Mutating a nanobody against a DUF3888 domain-containing protein

The surface this nanobody covers, on a DUF3888 domain-containing protein from Bacillales, is made of a stretch of helix and neighboring loops, with a mix of hydrophobic and polar side chains. Every structure and binding effect described here is a computed prediction, and none is a laboratory measurement.

Target sequence: MRRPSILLVSITLLFLITTKVYSQDELTREKLLEETLLVRFDPTILEITDKLFMCERIIDIKRVDGDRKHEITIEVVTFEQAHSPPYDLFRITLIDTPSEINVINVKRARNLSTEQLNKHCGFKEGDM

Starting nanobody: QVQLVESGGGLVQPGGSLRLSCAASGSFYGIRLMGWYRQAPGEQRESVASMFLAFKEIYADSVKGRFTISRDNAKNTVALQMNSLKPEDTAVYYCHAIDASHPGMASYWGQGTQVTVSS

This is the structural model for those sequences.
Amino acid sequence: MRRPSILLVSITLLFLITTKVYSQDELTREKLLEETLLVRFDPTILEITDKLFMCERIIDIKRVDGDRKHEITIEVVTFEQAHSPPYDLFRITLIDTPSEINVINVKRARNLSTEQLNKHCGFKEGDM
Amino acid sequence: QVQLVESGGGLVQPGGSLRLSCAASGSFYGIRLMGWYRQAPGEQRESVASMFLAFKEIYADSVKGRFTISRDNAKNTVALQMNSLKPEDTAVYYCHAIDASHPGMASYWGQGTQVTVSS
Repeated sequence: MRRPSILLVSITLLFLITTKVYSQDELTREKLLEETLLVRFDPTILEITDKLFMCERIIDIKRVDGDRKHEITIEVVTFEQAHSPPYDLFRITLIDTPSEINVINVKRARNLSTEQLNKHCGFKEGDM
Repeated sequence: QVQLVESGGGLVQPGGSLRLSCAASGSFYGIRLMGWYRQAPGEQRESVASMFLAFKEIYADSVKGRFTISRDNAKNTVALQMNSLKPEDTAVYYCHAIDASHPGMASYWGQGTQVTVSS
């Protein structure tokens, strides 16, 4: 009786530990890779926008002549101090190489509506 | 939830100095912006200084050259060194943070610390 009870408690504790570890690792490898790459571009993005930004994502990646040169298209939403409007959408295309980052195109959509902002940022009702 | 803890306010004579500190604690995913706003009686809350993306310092024109925001050695902690203080710097100073890496970006405010500059 007591030996089965000790074994049952040990199995239950292991299950709880496993559940915590699994829950903490819910971000996918792809999402973490995207975050890692976007962080490298933060200074370049800020130089282009000259404004605070959020909701950055990579919307396209293409190889350009081998595996050391990529064309990357990034979207960000800019905001004013205190996280306030206007919210502008920037679409930035750059060429990334081991030695340099060259911005080749910038498009800006000004003054996003609340609906457009929620769509681009993935905001749900009440998130703001 | 993020909690912000300010310290360093007080009473000082014109030309004096104070150092504010703010530390973020609790459950957060990534602080994008951390800094200070201030509000004097009867005025709207205004931006003073902020640290964006842990590297970009941003200042209001009225405090440039007198105030310095810095990241101290502790993570998610910023300090505001306020030099050459003037009576018009008298206000409640609020720590502000934006946790921008979580879905549904969250903005957090401290309780405020009084800074009084008077002769």

Numbering runs sequentially along each chain and follows no antibody scheme. Target residues are always marked as such, and all others are the nanobody's. Each mutant is built from and compared with the template, the best design up to that point.

F52M ranks far worse than the starting design. In CDR2, F52 lies against target L46, L52 and F53, whereas the methionine mutant cannot be placed on the target with confidence. A flexible chain probably cannot replace a broad, rigid ring in this hydrophobic cluster.

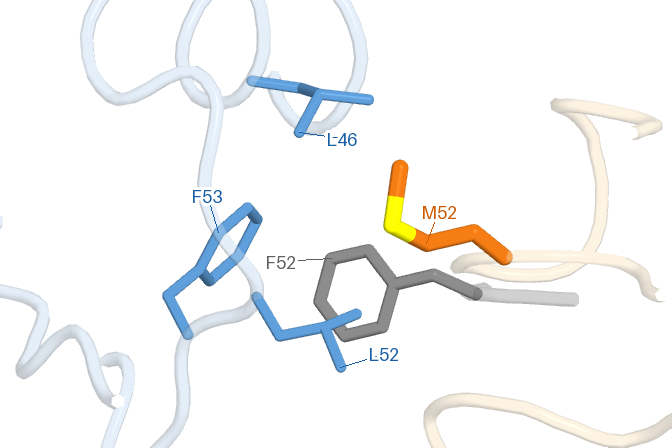
F52M beside target L46, L52 and F53, with the old side chain gray, the new one orange and target residues blue. Throughout, dashed lines are the polar contacts of just the one model drawn; only those that persist from model to model count as bonds in the text.

I98F ranks higher and becomes the template. This CDR3 residue keeps its contacts with target F79 and H83 and now reaches target M54, plausibly because the larger ring covers more of the patch. Nearby, A100 also meets target M54, and H102 gains a hydrogen bond to the backbone of target G122.

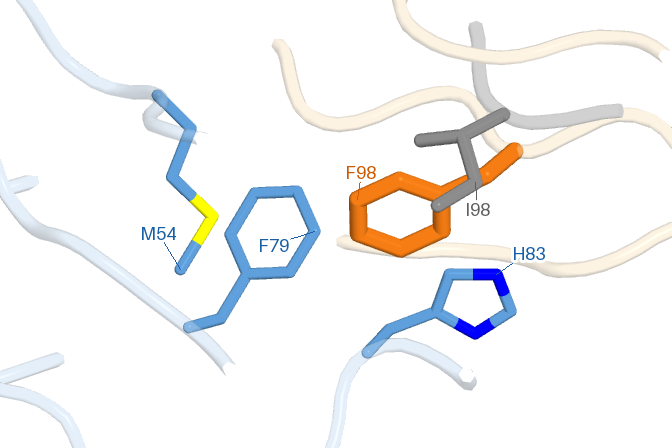
I98F with target M54, F79 and H83.

R32K/A100V/G104S is predicted to be harmful. In CDR1, lysine preserves the salt bridge to target E56 but loses arginine's contact with target M54, which V100 still touches. S104 hydrogen-bonds to the backbone of target D127, while H102 and P103 lose their bonds to target G122 and K124. The cost cannot be assigned to one mutation.

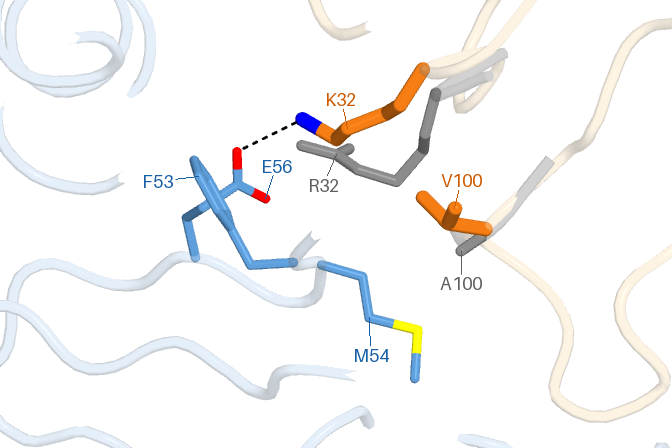
R32K and A100V with target F53, M54 and E56.

L53F/F98L/A100Y ranks far lower. The new CDR2 phenylalanine meets target D42 and F53, just as leucine does. In CDR3, however, L98 no longer reaches target M54 and Y100 finds no stable partner. Losing both contacts with that methionine may explain part of the drop.

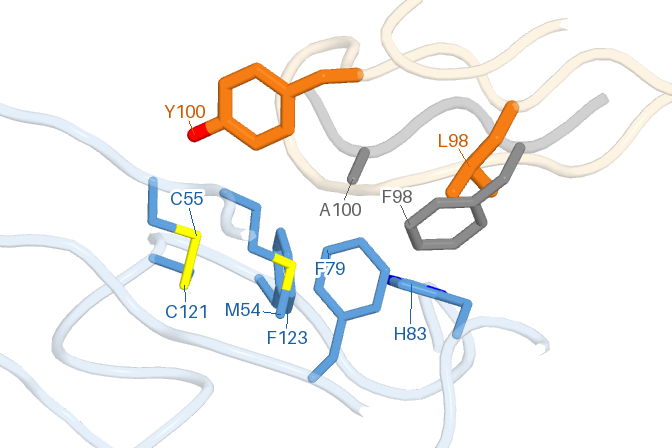
F98L and A100Y with target M54, C55, F79, H83, C121 and F123.

A100V/S107D is predicted to be helpful, and both mutations enter the template. V100 stays against target M54. At CDR3 position 107, aspartate keeps serine's hydrogen bond to target H83 and also rests against it; a carboxylate is a natural partner for histidine. In CDR1, Y29 picks up target E35 and L33 picks up target F79. Either mutation, or both, could be responsible.

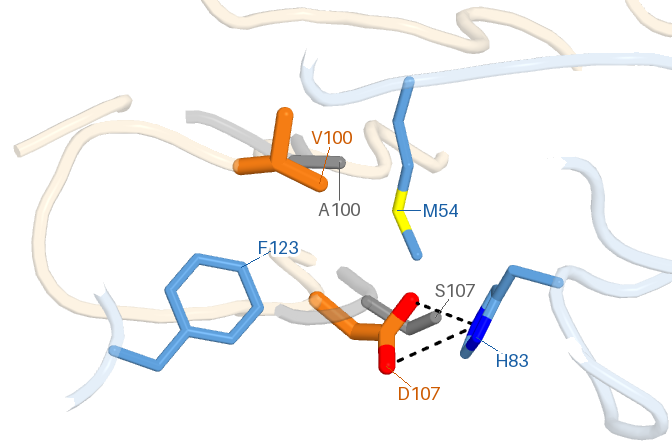
A100V and S107D with target M54, H83 and F123.

With R32K/G104S, the design ranks worse. Arginine contacts target M54 and pairs with target E56, but lysine merely grazes E56, perhaps because it is shorter and offers fewer hydrogen-bond donors. S104, like the glycine it replaces, hardly engages the target.

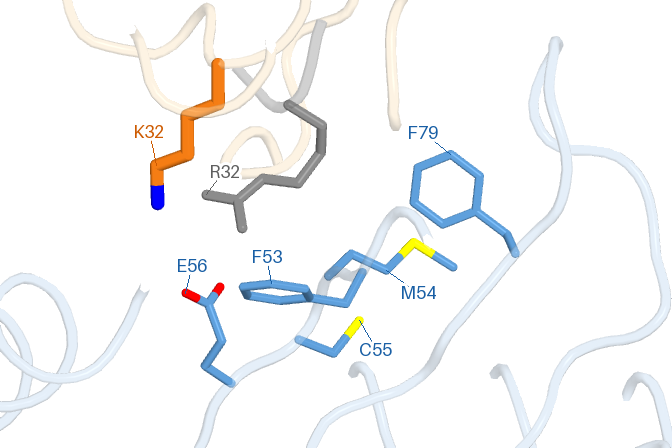
R32K with target F53, M54, C55, E56 and F79.

Y29N/R32L/M105I is predicted to be very harmful. N29 loses the contact with target E35, and uncharged L32, though still against target M54, cannot form the salt bridge. In CDR3, I105 retains target M54 and F123 and adds target M128, so the CDR1 losses look the likelier cause.

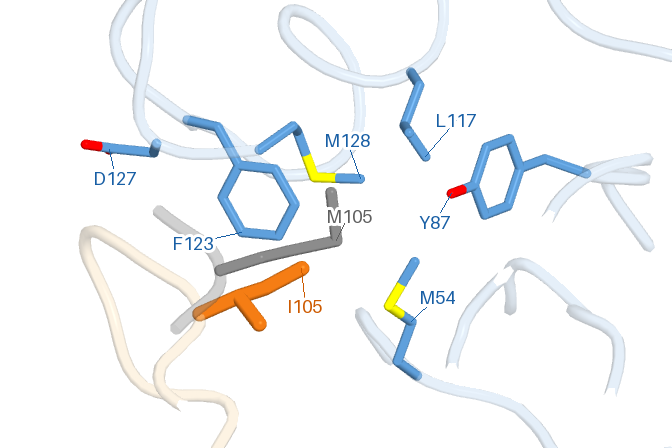
M105I with target M54, Y87, L117, F123, D127 and M128.

G104S alone ranks lower. Serine settles against target D127, which glycine only brushes, but Y29, R32 and L33 lose their respective contacts with target E35, M54 and F79. Replacing a flexible glycine may reshape CDR3 enough to disturb CDR1.

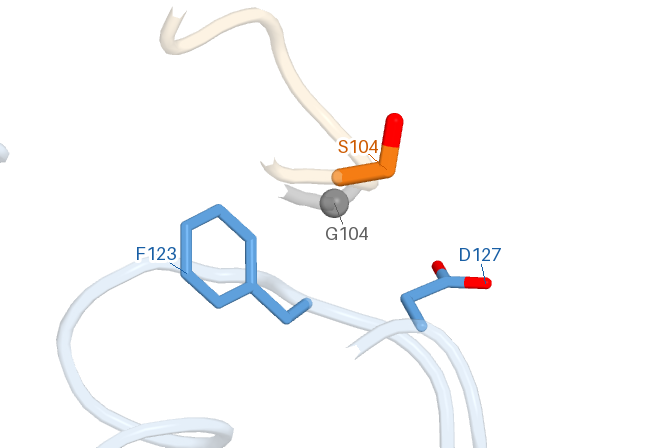
G104S with target F123 and D127.

F52Y/L53R/P103L ranks much worse. Y52 keeps all three hydrophobic partners and adds a hydrogen bond to the backbone of target F53. R53 gives up its contact with that phenylalanine for salt bridges to target D42 and E56, while L103 loses proline's faint contacts. The new polar groups may not repay the cost of shedding water, though the contacts do not settle this.

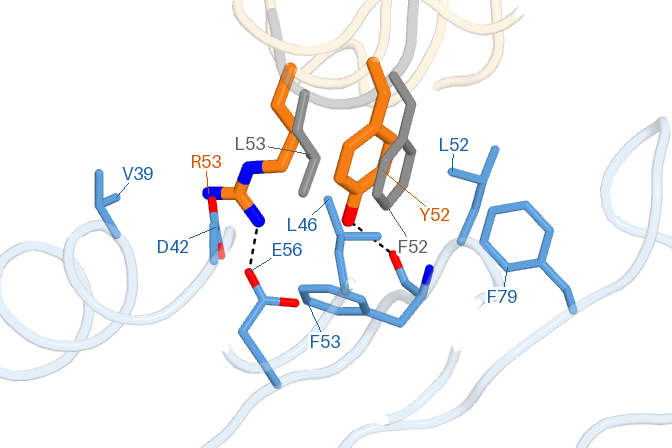
F52Y and L53R with target V39, D42, L46, L52, F53, E56 and F79.

The prediction for H102D/M105A is harmful. D102 lacks histidine's hydrogen bond to the backbone of target G122, and alanine seems too short to reach target M54 and F123, where methionine lies. Both mutations thin out the contacts of CDR3.

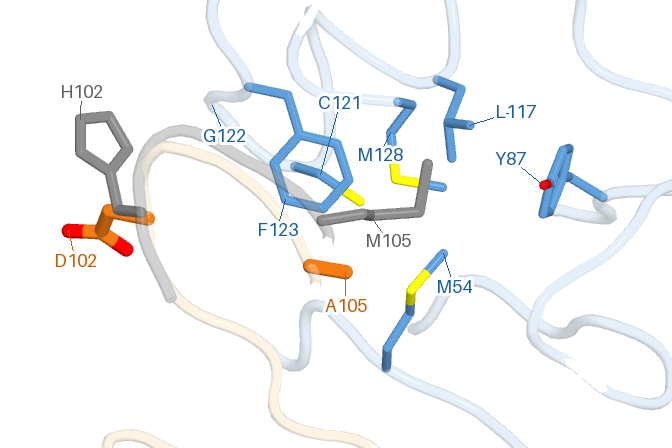
H102D and M105A with target M54, Y87, L117, C121, G122, F123 and M128.

F52Q/I58F ranks far lower, and no reliable pose emerges. In the template, both CDR2 positions contact target L52. Polar glutamine is probably a poor match for the hydrophobic cluster, although the bulkier F58 may contribute.

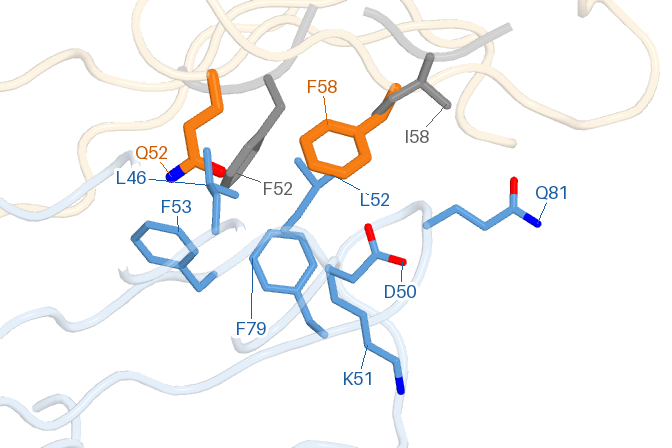
F52Q and I58F with target L46, D50, K51, L52, F53, F79 and Q81.

F55W/H102D/G104S ranks better and is the new template. In CDR2, W55 keeps only target L46 of phenylalanine's partners, losing target D42 and P43, and neither D102 nor S104 makes a lasting contact. The nanobody shifts, however: R32 now hydrogen-bonds to the backbone of target F53, and framework Y37 to target Q81. The gain may come from this new seating, and no single mutation can be credited. G104S ranks lower alone, so effects need not simply add.

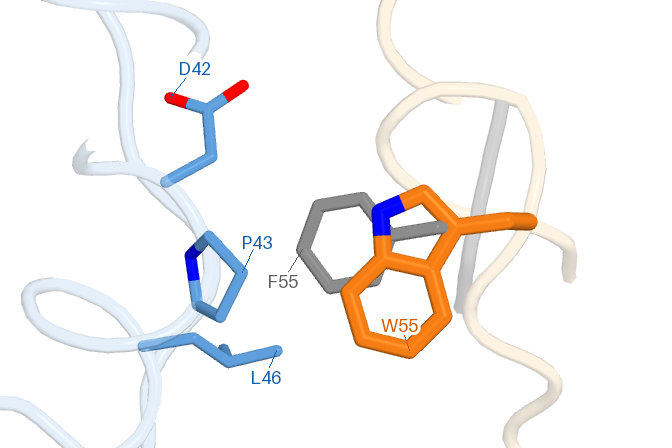
F55W with target D42, P43 and L46.

R32K/A54G/M105A is predicted to be strongly harmful. K32 keeps the salt bridge but not the bond to the backbone of target F53. A105 loses methionine's current partners, target C55 and F123. Position 54 in CDR2 has no steady contact either way, though glycine could loosen the loop. Hydrogen bonds from Y37 and S50 to target Q81 also disappear.

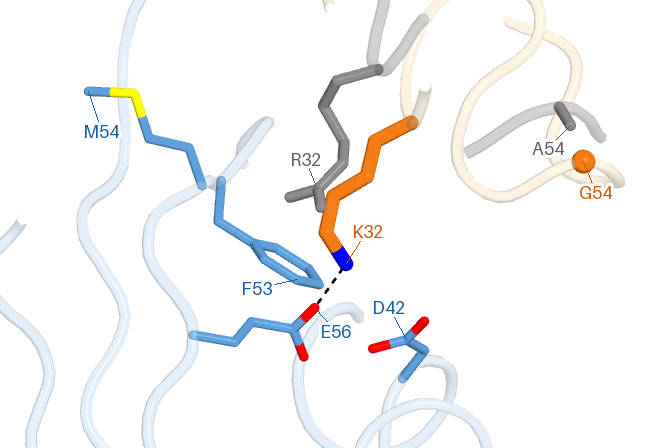
R32K and A54G with target D42, F53, M54 and E56.

S50Q/I58T, both in CDR2, ranks far worse. Q50 loses serine's hydrogen bond to target Q81, and T58 loses isoleucine's marginal contacts. Y37 also parts from target Q81, and H96 from target A82, suggesting that the longer glutamine may not fit here.

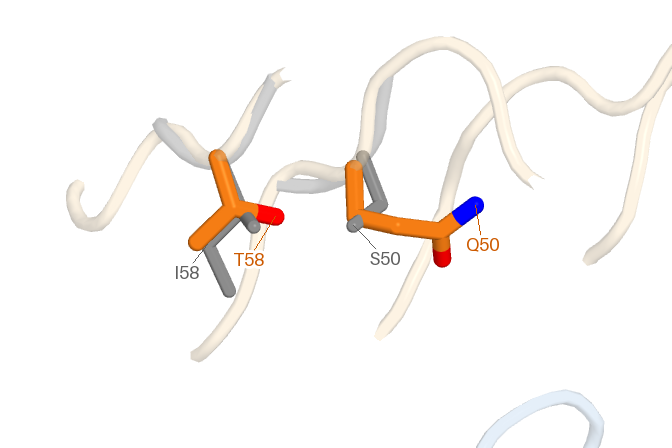
S50Q and I58T, with the old binder laid onto the new pose and no target residue near enough to draw.

F52S is predicted to be very harmful, leaving the pose uncertain. Small, polar serine presumably cannot cover target L46, L52 and F53 as the ring does.

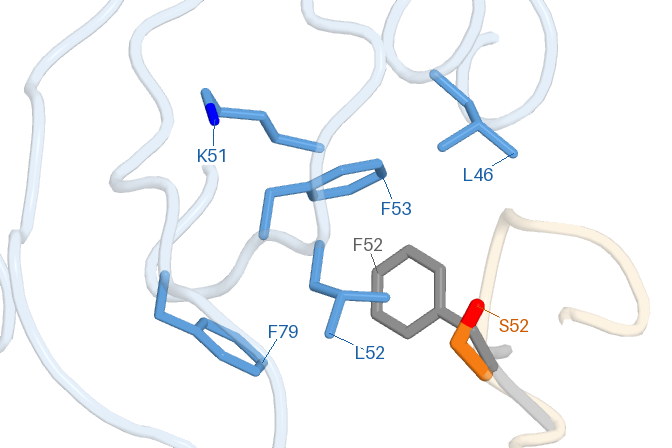
F52S laid onto the earlier design's pose, with target L46, K51, L52, F53 and F79.

F52G/D107L ranks much lower, again without a trustworthy pose. Glycine removes the ring altogether, and leucine's side chain cannot hydrogen-bond to target H83. Given the single mutants at position 52, losing the ring could be enough to explain this.

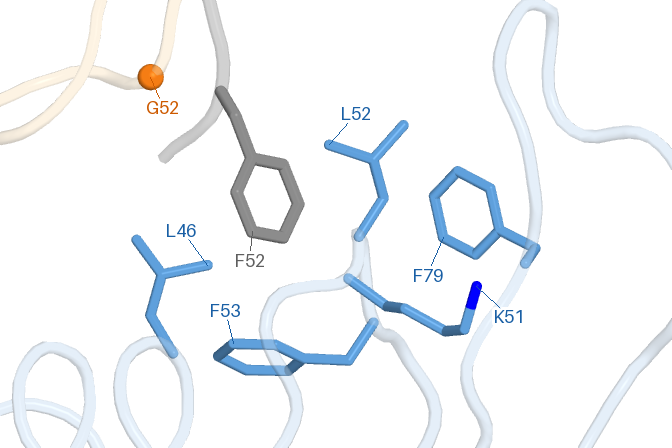
F52G laid onto the earlier design's pose, with target L46, K51, L52, F53 and F79.

F98G/D107N ranks far worse. N107 still bonds to target H83 and adds a bond to the backbone of target A82, but G98 loses target M54 and F79 and scarcely meets target H83. The pose moves, and R32 and Y37 lose hydrogen bonds. The missing ring is the likelier cause, though the lost charge may matter too.

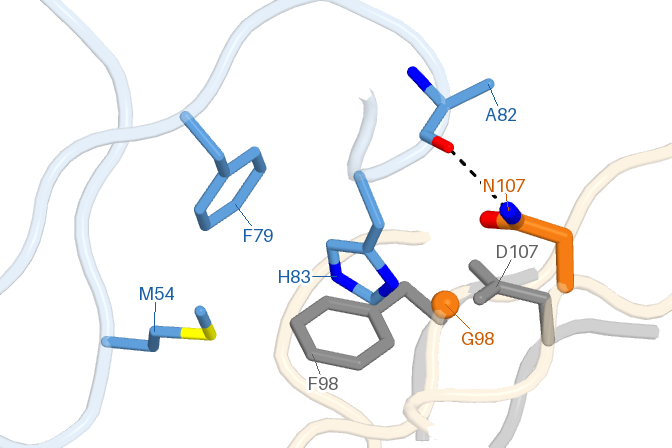
F98G and D107N with target M54, F79, A82 and H83.

The best design overall carries F55W/I98F/A100V/H102D/G104S/S107D. It ranks far better than the start, and its interface is predicted with confidence.

Final nanobody: QVQLVESGGGLVQPGGSLRLSCAASGSFYGIRLMGWYRQAPGEQRESVASMFLAWKEIYADSVKGRFTISRDNAKNTVALQMNSLKPEDTAVYYCHAFDVSDPSMADYWGQGTQVTVSS

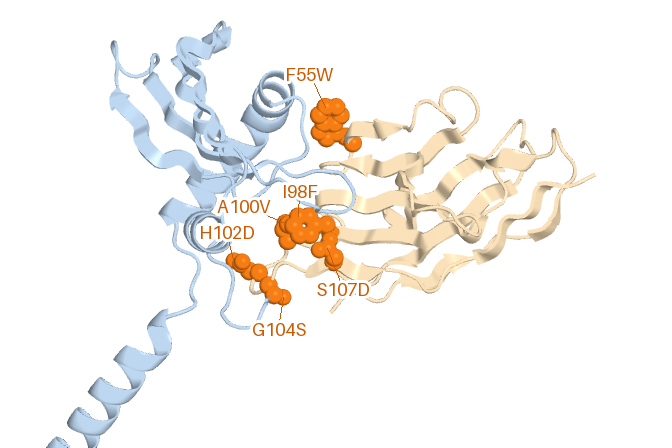
The final complex, with the target pale blue, the nanobody pale orange and side chains that differ from the start as orange spheres.

The predictions favor two aromatic anchors on this target: F52 against target L46, L52 and F53, and F98 against target M54, F79 and H83. Single mutants support both. Around them, the favored design has hydrophobic L53 on target F53, W55 on target L46 and a long nonpolar side chain at 105 on target F123. Its polar contacts pair R32 with target E56 and the backbone of target F53, Y37 and a small S50 with target Q81, and D107 with target H83. These preferences are less certain, since they rest on combined mutations or on contacts alone.

The predictions argue against nonaromatic residues at 52 and smaller ones at 98 and, more tentatively, against replacing R32, trimming M105 to alanine or enlarging S50. They also caution against adding a salt bridge or hydrogen bond at the expense of hydrophobic packing.